Substitutions in a minibinder against an Mth938-like protein

Target, an Mth938-like domain-containing protein from Alphaproteobacteria: MSLDITPLVSDGRLMISSYGDGRFTVNDRKVEGSILLYENRVEPWTATEASEITLDSIQPLLNVAENYDILIIGYGELSKMPPKDIRLAAKEKGLVLEWMNSGAAARTFTVLQTEDRRTLAAIIAV

Starting binder, 63 residues: EKEKRKEKKKKRIRLKIFLKVLKIVSEFLENENKKGGKETFSKSSLKILRAALRMVEKIQEED

Backbone model:
């Protein structure tokens, strides 16, 4: 079975209902690996650990940032400081960045979606 | 012009505080969820997070 999907496009808001074992459940669909969440899409993300979170890796989110207010980054399990270039890029685009473990990120993203907040996310699978 | 910049900065600061509170509550709830050994978000934990969000918004509106 395919565990790698092309971008999942949803008619409704994206909601994450579970995570673990290297995957997420988004709108009742299982998605393997780290994810980018933007424009009602779930897209594969290349980062597998916090050290791989780079400005280039989140470029798809930055490209649509003008339509958003919030950027959530889930860095996996261990706390790390957000890279300076990412913090500055988010500020330049008018995004408020929050940096948290991946489970908290998934939960926070889903609540923000239910509250109709314009939110971008990049979450490392754990 | 100046008033618009002030209002935009104020709104951004409010959002930063809002998200910081959500981060703290979310990380607390995540720690509790892991103690239970479940990876599915419980309805009550989402409800608690949503309540915290509403409380922060109310406080910010009164300022």
């Amino acid at each position: 079975m395919s565990l790698d999907i092309t971008p999942l496009v949803s008619d409704g808001r994206l909601m994450i209902s579970s995570y673990g074992d290297g995957r997420f459940t988004v709108n009742d669909r299982k998605v393997e690996g780290s994810i980018l969440l933007y424009e009602n899409r779930v897209e594969p993300w290349t980062a597998t650990e916090a050290s791989e979170i780079t400005l280039d890796s989140i470029q798809p989110l930055l490209n649509v940032a003008e339509n958003y207010d919030i950027l959530i980054i889930g860095y996996g399990e261990l706390s790390k400081m957000p890279p300076k270039d990412i913090r500055l890029a988010a500020k330049e685009k008018g995004l408020v960045l929050e940096w948290m473990n991946s489970g908290a990120a998934a939960r926070t993203f889903t609540v923000l979606q239910t509250e109709d907040r314009r939110t971008l996310a990049a979450i490392i699978a754990v | 012009e100046k008033e618009k910049r002030k209002e935009k900065k104020k709104k951004r600061i409010r959002l930063k505080i809002f998200l910081k509170v959500l981060k703290i509550v979310s990380e607390f709830l995540e720690n509790e969820n892991k103690k239970g050994g479940k990876e599915t978000f419980s309805k009550s934990s989402l409800k608690i997070l949503r309540a915290a969000l509403r409380m922060v918004e109310k406080i910010q509106e009164e300022d």

The site comprises a target helix running from G103 to E115, nearby R117, and strands carrying S17 to Y19, I70 and V96 to M100. The binder meets it with two helices and their connecting loop. All structures and binding effects here are computed, not measured. Each variant modifies the working design, the best so far, and is compared with it.

1. In the binder's first helix, K16 rests against target V96. Does K to A at position 16 help binding, hinder it, or neither? Prediction: neither, really. Alanine hardly reaches V96, and binder F18 loses target L112, so these contacts seem dispensable. The working design is unchanged.

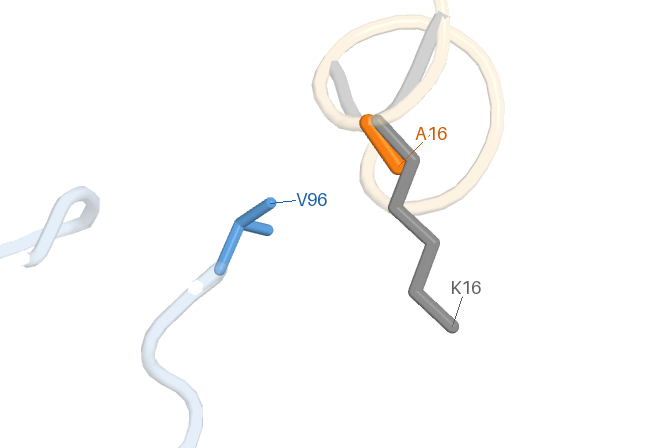
K to A at position 16 beside target V96, with the old side chain gray, the new one orange and target residues blue. Here and below, any dashes link polar atoms that lie close in one sampled model; the text follows the consensus of the predictions, so the two can differ.

2. Binder K20 forms a salt bridge with target E98, while S26 touches target A104 and hydrogen-bonds to T108. With K to E at position 20 and S to Y at 26, would the binder hold more firmly? Prediction: no, less firmly. No reliable complex emerges. Glutamate may repel E98, and tyrosine may crowd the target helix.

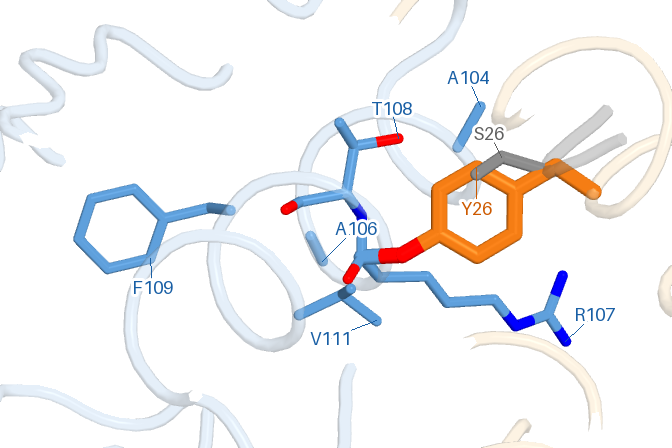
S to Y at position 26, with target A104, R107 and T108.

3. Binder K16 touches target V96, E27 grazes M100 and A104, and L29 lies against R107. Would K to R at position 16, E to Q at 27 and L to R at 29 outcompete the working design? Prediction: no, the variant would plausibly lose. Its placement is uncertain, though an arginine beside target R107 could bring repulsion.

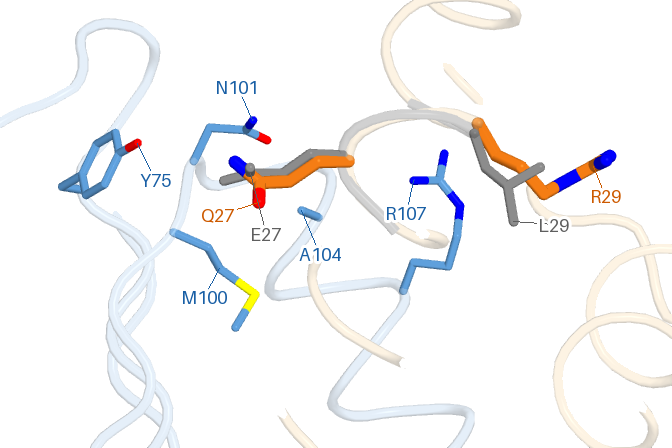
E to Q at position 27 and L to R at 29, with target M100, A104 and R107.

4. Binder F18 contacts target L112 and R117, and K20 pairs with E98. What is the verdict on F to W at position 18 with K to E at 20? Prediction: a hindrance, with no dependable binding arrangement. The recurring charge reversal beside E98 is a suspect, but so is the larger ring.

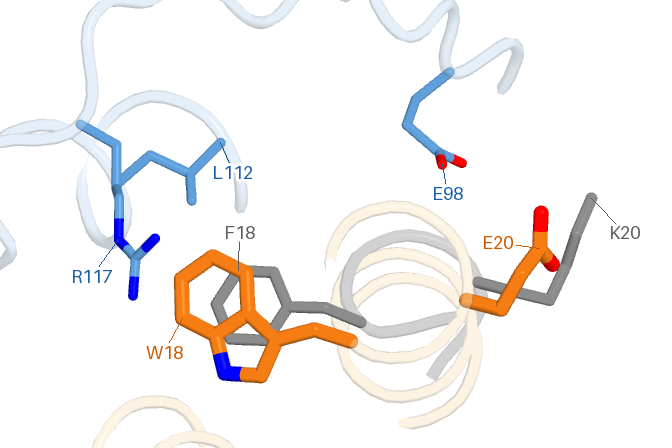
F to W at position 18 and K to E at 20, with target E98, L112 and R117.

5. In the second helix, binder L49 lies against target R107 and V111, while E57 pairs with R117 near the like-charged E115. Would L to W at position 49 and E to Q at 57 tighten the hold? Prediction: no, they loosen it. The fit is unresolved; tryptophan may be too bulky, and glutamine cannot form the salt bridge.

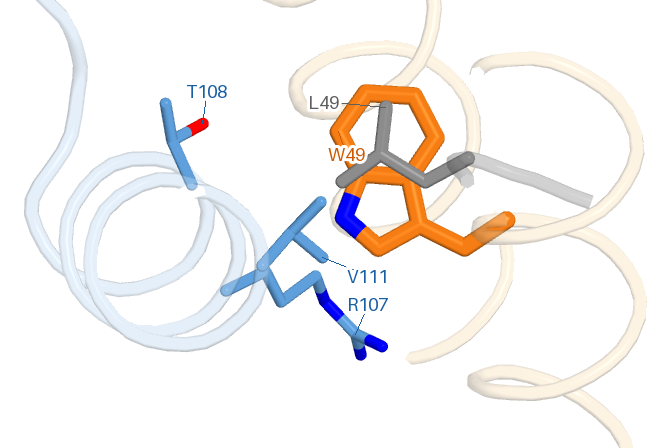
L to W at position 49, with target R107, T108 and V111.

6. Binder L19 nestles among target I70, V96, E98 and L112. Binder E39 shares a backbone hydrogen bond with target Y19, and L46 grazes R107 and V111. Would L to R at position 19, E to I at 39 and L to Y at 46 win the competition? Prediction: plausibly not; the variant is weaker and cannot be placed reliably. Charge in the largely hydrophobic patch around position 19 is a likely cost.

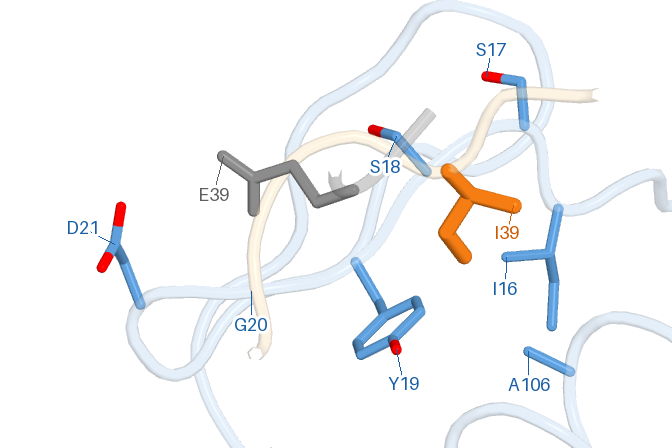
E to I at position 39, overlaid on the earlier design's pose, with target S17, Y19 and D21.

7. Binder L29 touches target R107, and R50 hydrogen-bonds to T114 and pairs with E115. Do L to E at position 29 and R to K at 50 help or hinder? Prediction: they hinder, leaving the complex ill-defined. Both new charges suit their target neighbours, so the cause is unclear.

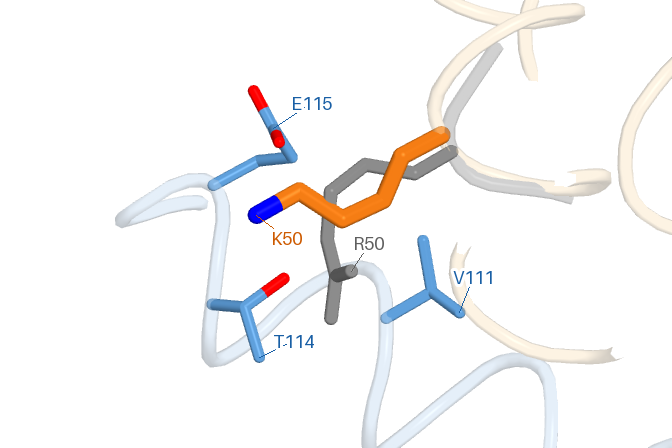
R to K at position 50, with target V111, T114 and E115.

8. In the loop, binder F41 contacts target I16, S17, Y19, A106 and R107, with a backbone hydrogen bond to S17. Would F to V at position 41 give a firmer hold? Prediction: yes, firmer. Valine keeps these contacts and adds T110. Binder N33 gains target Y19 and R107, and L22 gains V111, although F18 loses L112 and S45 its bond to R107. The smaller side chain probably lets the loop settle better. This becomes the working design.

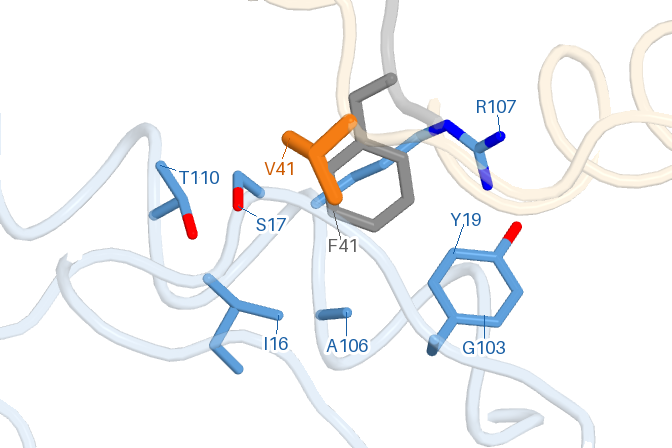
F to V at position 41, with target I16, S17, Y19, A106, R107 and T110.

9. Binder L15 touches target D69, I70 and V96, K16 touches V96, and E30 bonds with Y19 and R107. Would L to T at position 15, K to A at 16 and E to D at 30 outcompete the working design? Prediction: yes, by a wide margin. Threonine keeps I70 and V96 but leaves D69, alanine only grazes V96, and aspartate retains both bonds. Binder F18 shifts from target R117 to I70, and E27 settles against A104. Shorter side chains may seat the helix better, though none can be credited individually. All three carry forward.

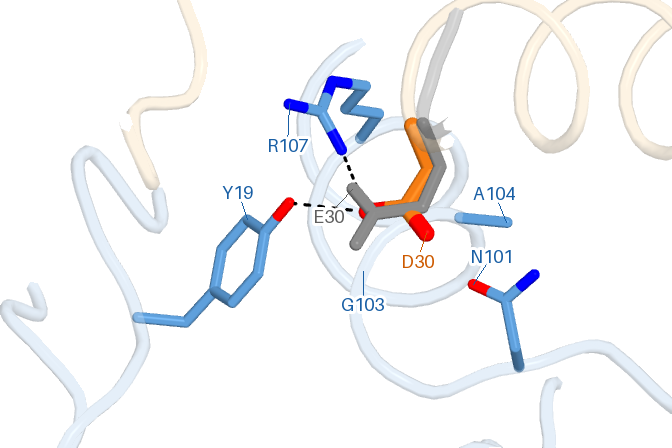
E to D at position 30, with target Y19, G103 and R107.

10. Binder L19 fills the patch by target I70 and L112, L22 touches T108 and L112, and L46 touches T110 and V111. What is the verdict on L to F at position 19, L to Y at 22 and L to A at 46? Prediction: a large hindrance. No trustworthy pose results. The rings may overfill their spaces, while alanine may leave a gap.

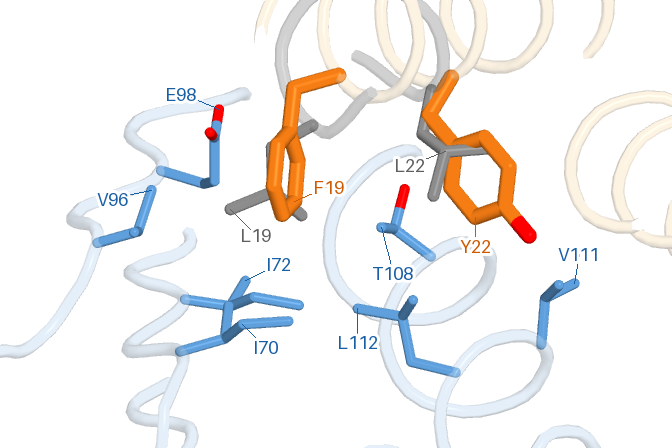
L to F at position 19 and L to Y at 22, with target I70, V96, T108 and L112.

11. Binder S26 hydrogen-bonds to target T108, K34 grazes E77, and L53 rests on E115. Would S to I at position 26, K to A at 34 and L to Q at 53 strengthen the hold? Prediction: no, they weaken it greatly, and the binder's position is uncertain. One possible reason is that isoleucine adds bulk and removes the hydroxyl serving T108.

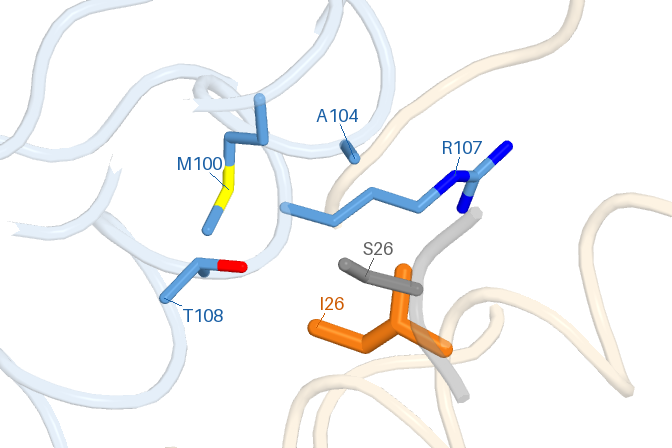
S to I at position 26, with target A104, R107 and T108.

12. Binder K20 pairs with target E98, while L29 now only brushes R107. Would K to V at position 20 and L to M at 29 outcompete the working design? Prediction: no, they would plausibly lose badly. Valine scarcely reaches E98, and methionine brushes R107 as leucine does. The missing salt bridge is the likelier cause.

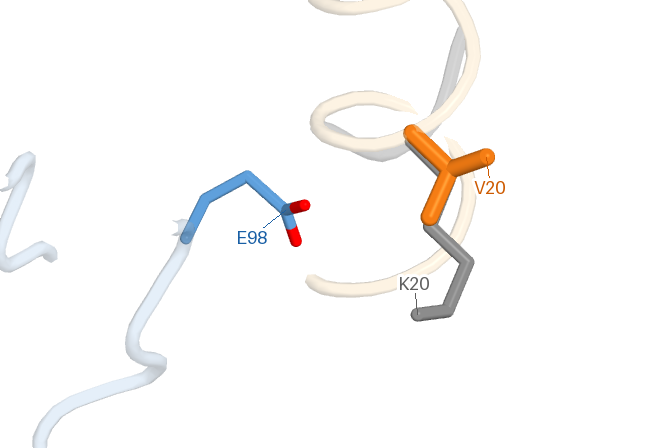
K to V at position 20, with target E98.

13. Binder S26 bonds to target T108, N33 grazes R107, and V41 sits between the target's S17 strand and helix. Do S to L at position 26, N to T at 33 and V to I at 41 help or hinder? Prediction: they hinder severely, with no clear binding mode. Three larger replacements for S26 have now lost, suggesting limited room, though each has companions.

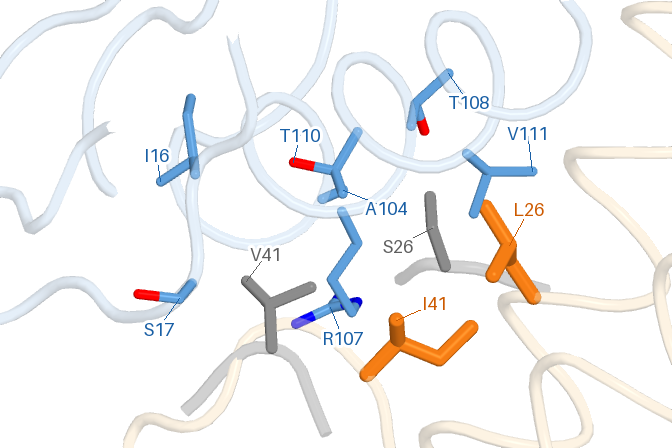
V to I at position 41 and S to L at 26, with target I16, S17, A104 and T108.

14. Binder R12 touches target G94 and V96, F18 touches I70, and L46 touches T110 and V111. Would R to L at position 12, F to D at 18 and L to Y at 46 hold more firmly? Prediction: no, less firmly. Aspartate pairs with target R117, and tyrosine bonds to the I16 backbone, but leucine barely reaches G94 and V96. Packing is lost at positions 18, 23, 41 and 46, as is binder T40's bond to target R107. These losses apparently outweigh the gains.

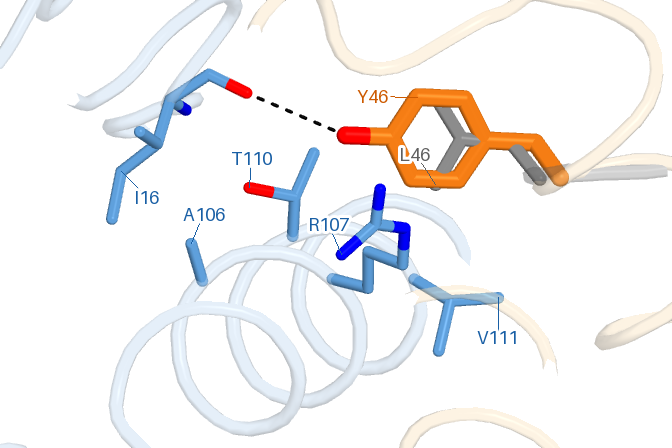
L to Y at position 46, with target I16, T110 and V111.

15. Binder S45 grazes target R107, and E57 pairs with R117. Would S to N at position 45 and E to T at 57 outcompete the working design? Prediction: yes, plausibly. Asparagine hydrogen-bonds to R107, while threonine gives up the salt bridge. Binder F18 regains target R117, and L22 regains V111. The new bond and packing may together repay the loss. Both substitutions carry forward.

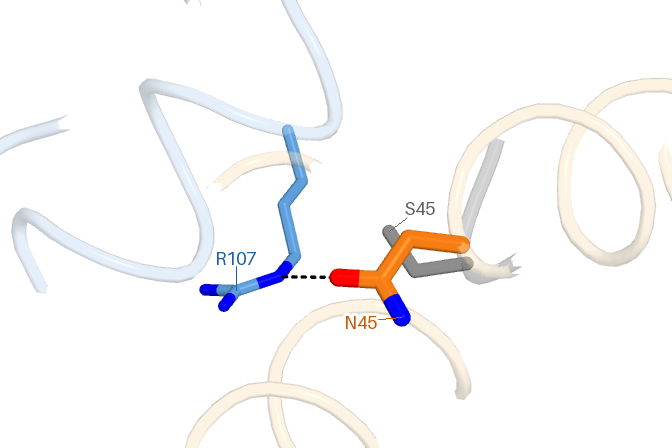
S to N at position 45, with target R107.

16. Binder L19 occupies the hydrophobic patch, R50 pairs with target E115, and L53 lies against E115. What is the verdict on L to F at position 19, R to S at 50 and L to Y at 53? Prediction: a large hindrance, without a credible pose. Phenylalanine may again crowd the patch, and serine cannot keep the salt bridge.

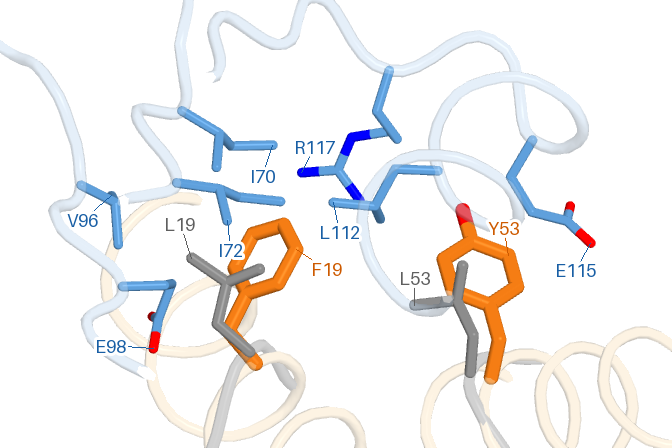
L to F at position 19 and L to Y at 53, with target I70, V96, L112 and E115.

The best design is variant 15, carrying T15, A16, D30, V41, N45 and T57. It is predicted to bind far better than the start, with a confidently modelled interface.

Final binder: EKEKRKEKKKKRIRTAIFLKVLKIVSEFLDNENKKGGKETVSKSNLKILRAALRMVTKIQEED

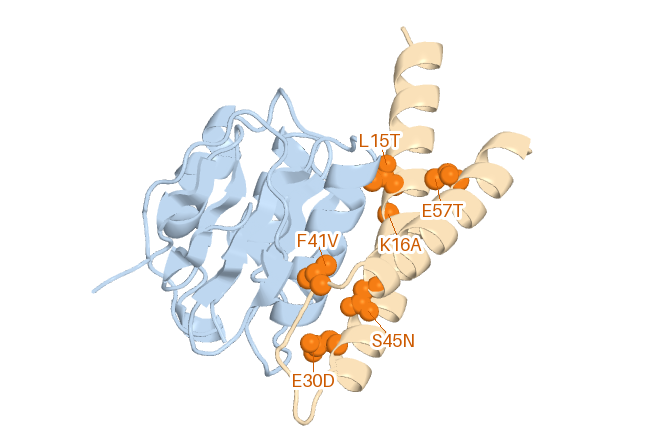
The final complex, with the target pale blue, the binder pale orange and substituted side chains as orange spheres.

The predictions favor moderately sized hydrophobic side chains at the core: binder L19 against target I70, V96 and L112, with L22, L46 and L49 along the target helix. They favor valine over phenylalanine at position 41, the only gain traced to one substitution, and compact polar T15 and S26.

Around this core, the favored design complements the target's charges: binder K20 and K23 meet E98, R50 and R54 meet E115, and D30 and N45 engage R107. The backbones of binder residues 39 and 41 bond to target Y19 and S17.

The predictions discourage extra bulk at positions 19, 22, 26 and 49, and removing the positive charge at 20. Those warnings remain tentative, since each comes from variants with several substitutions.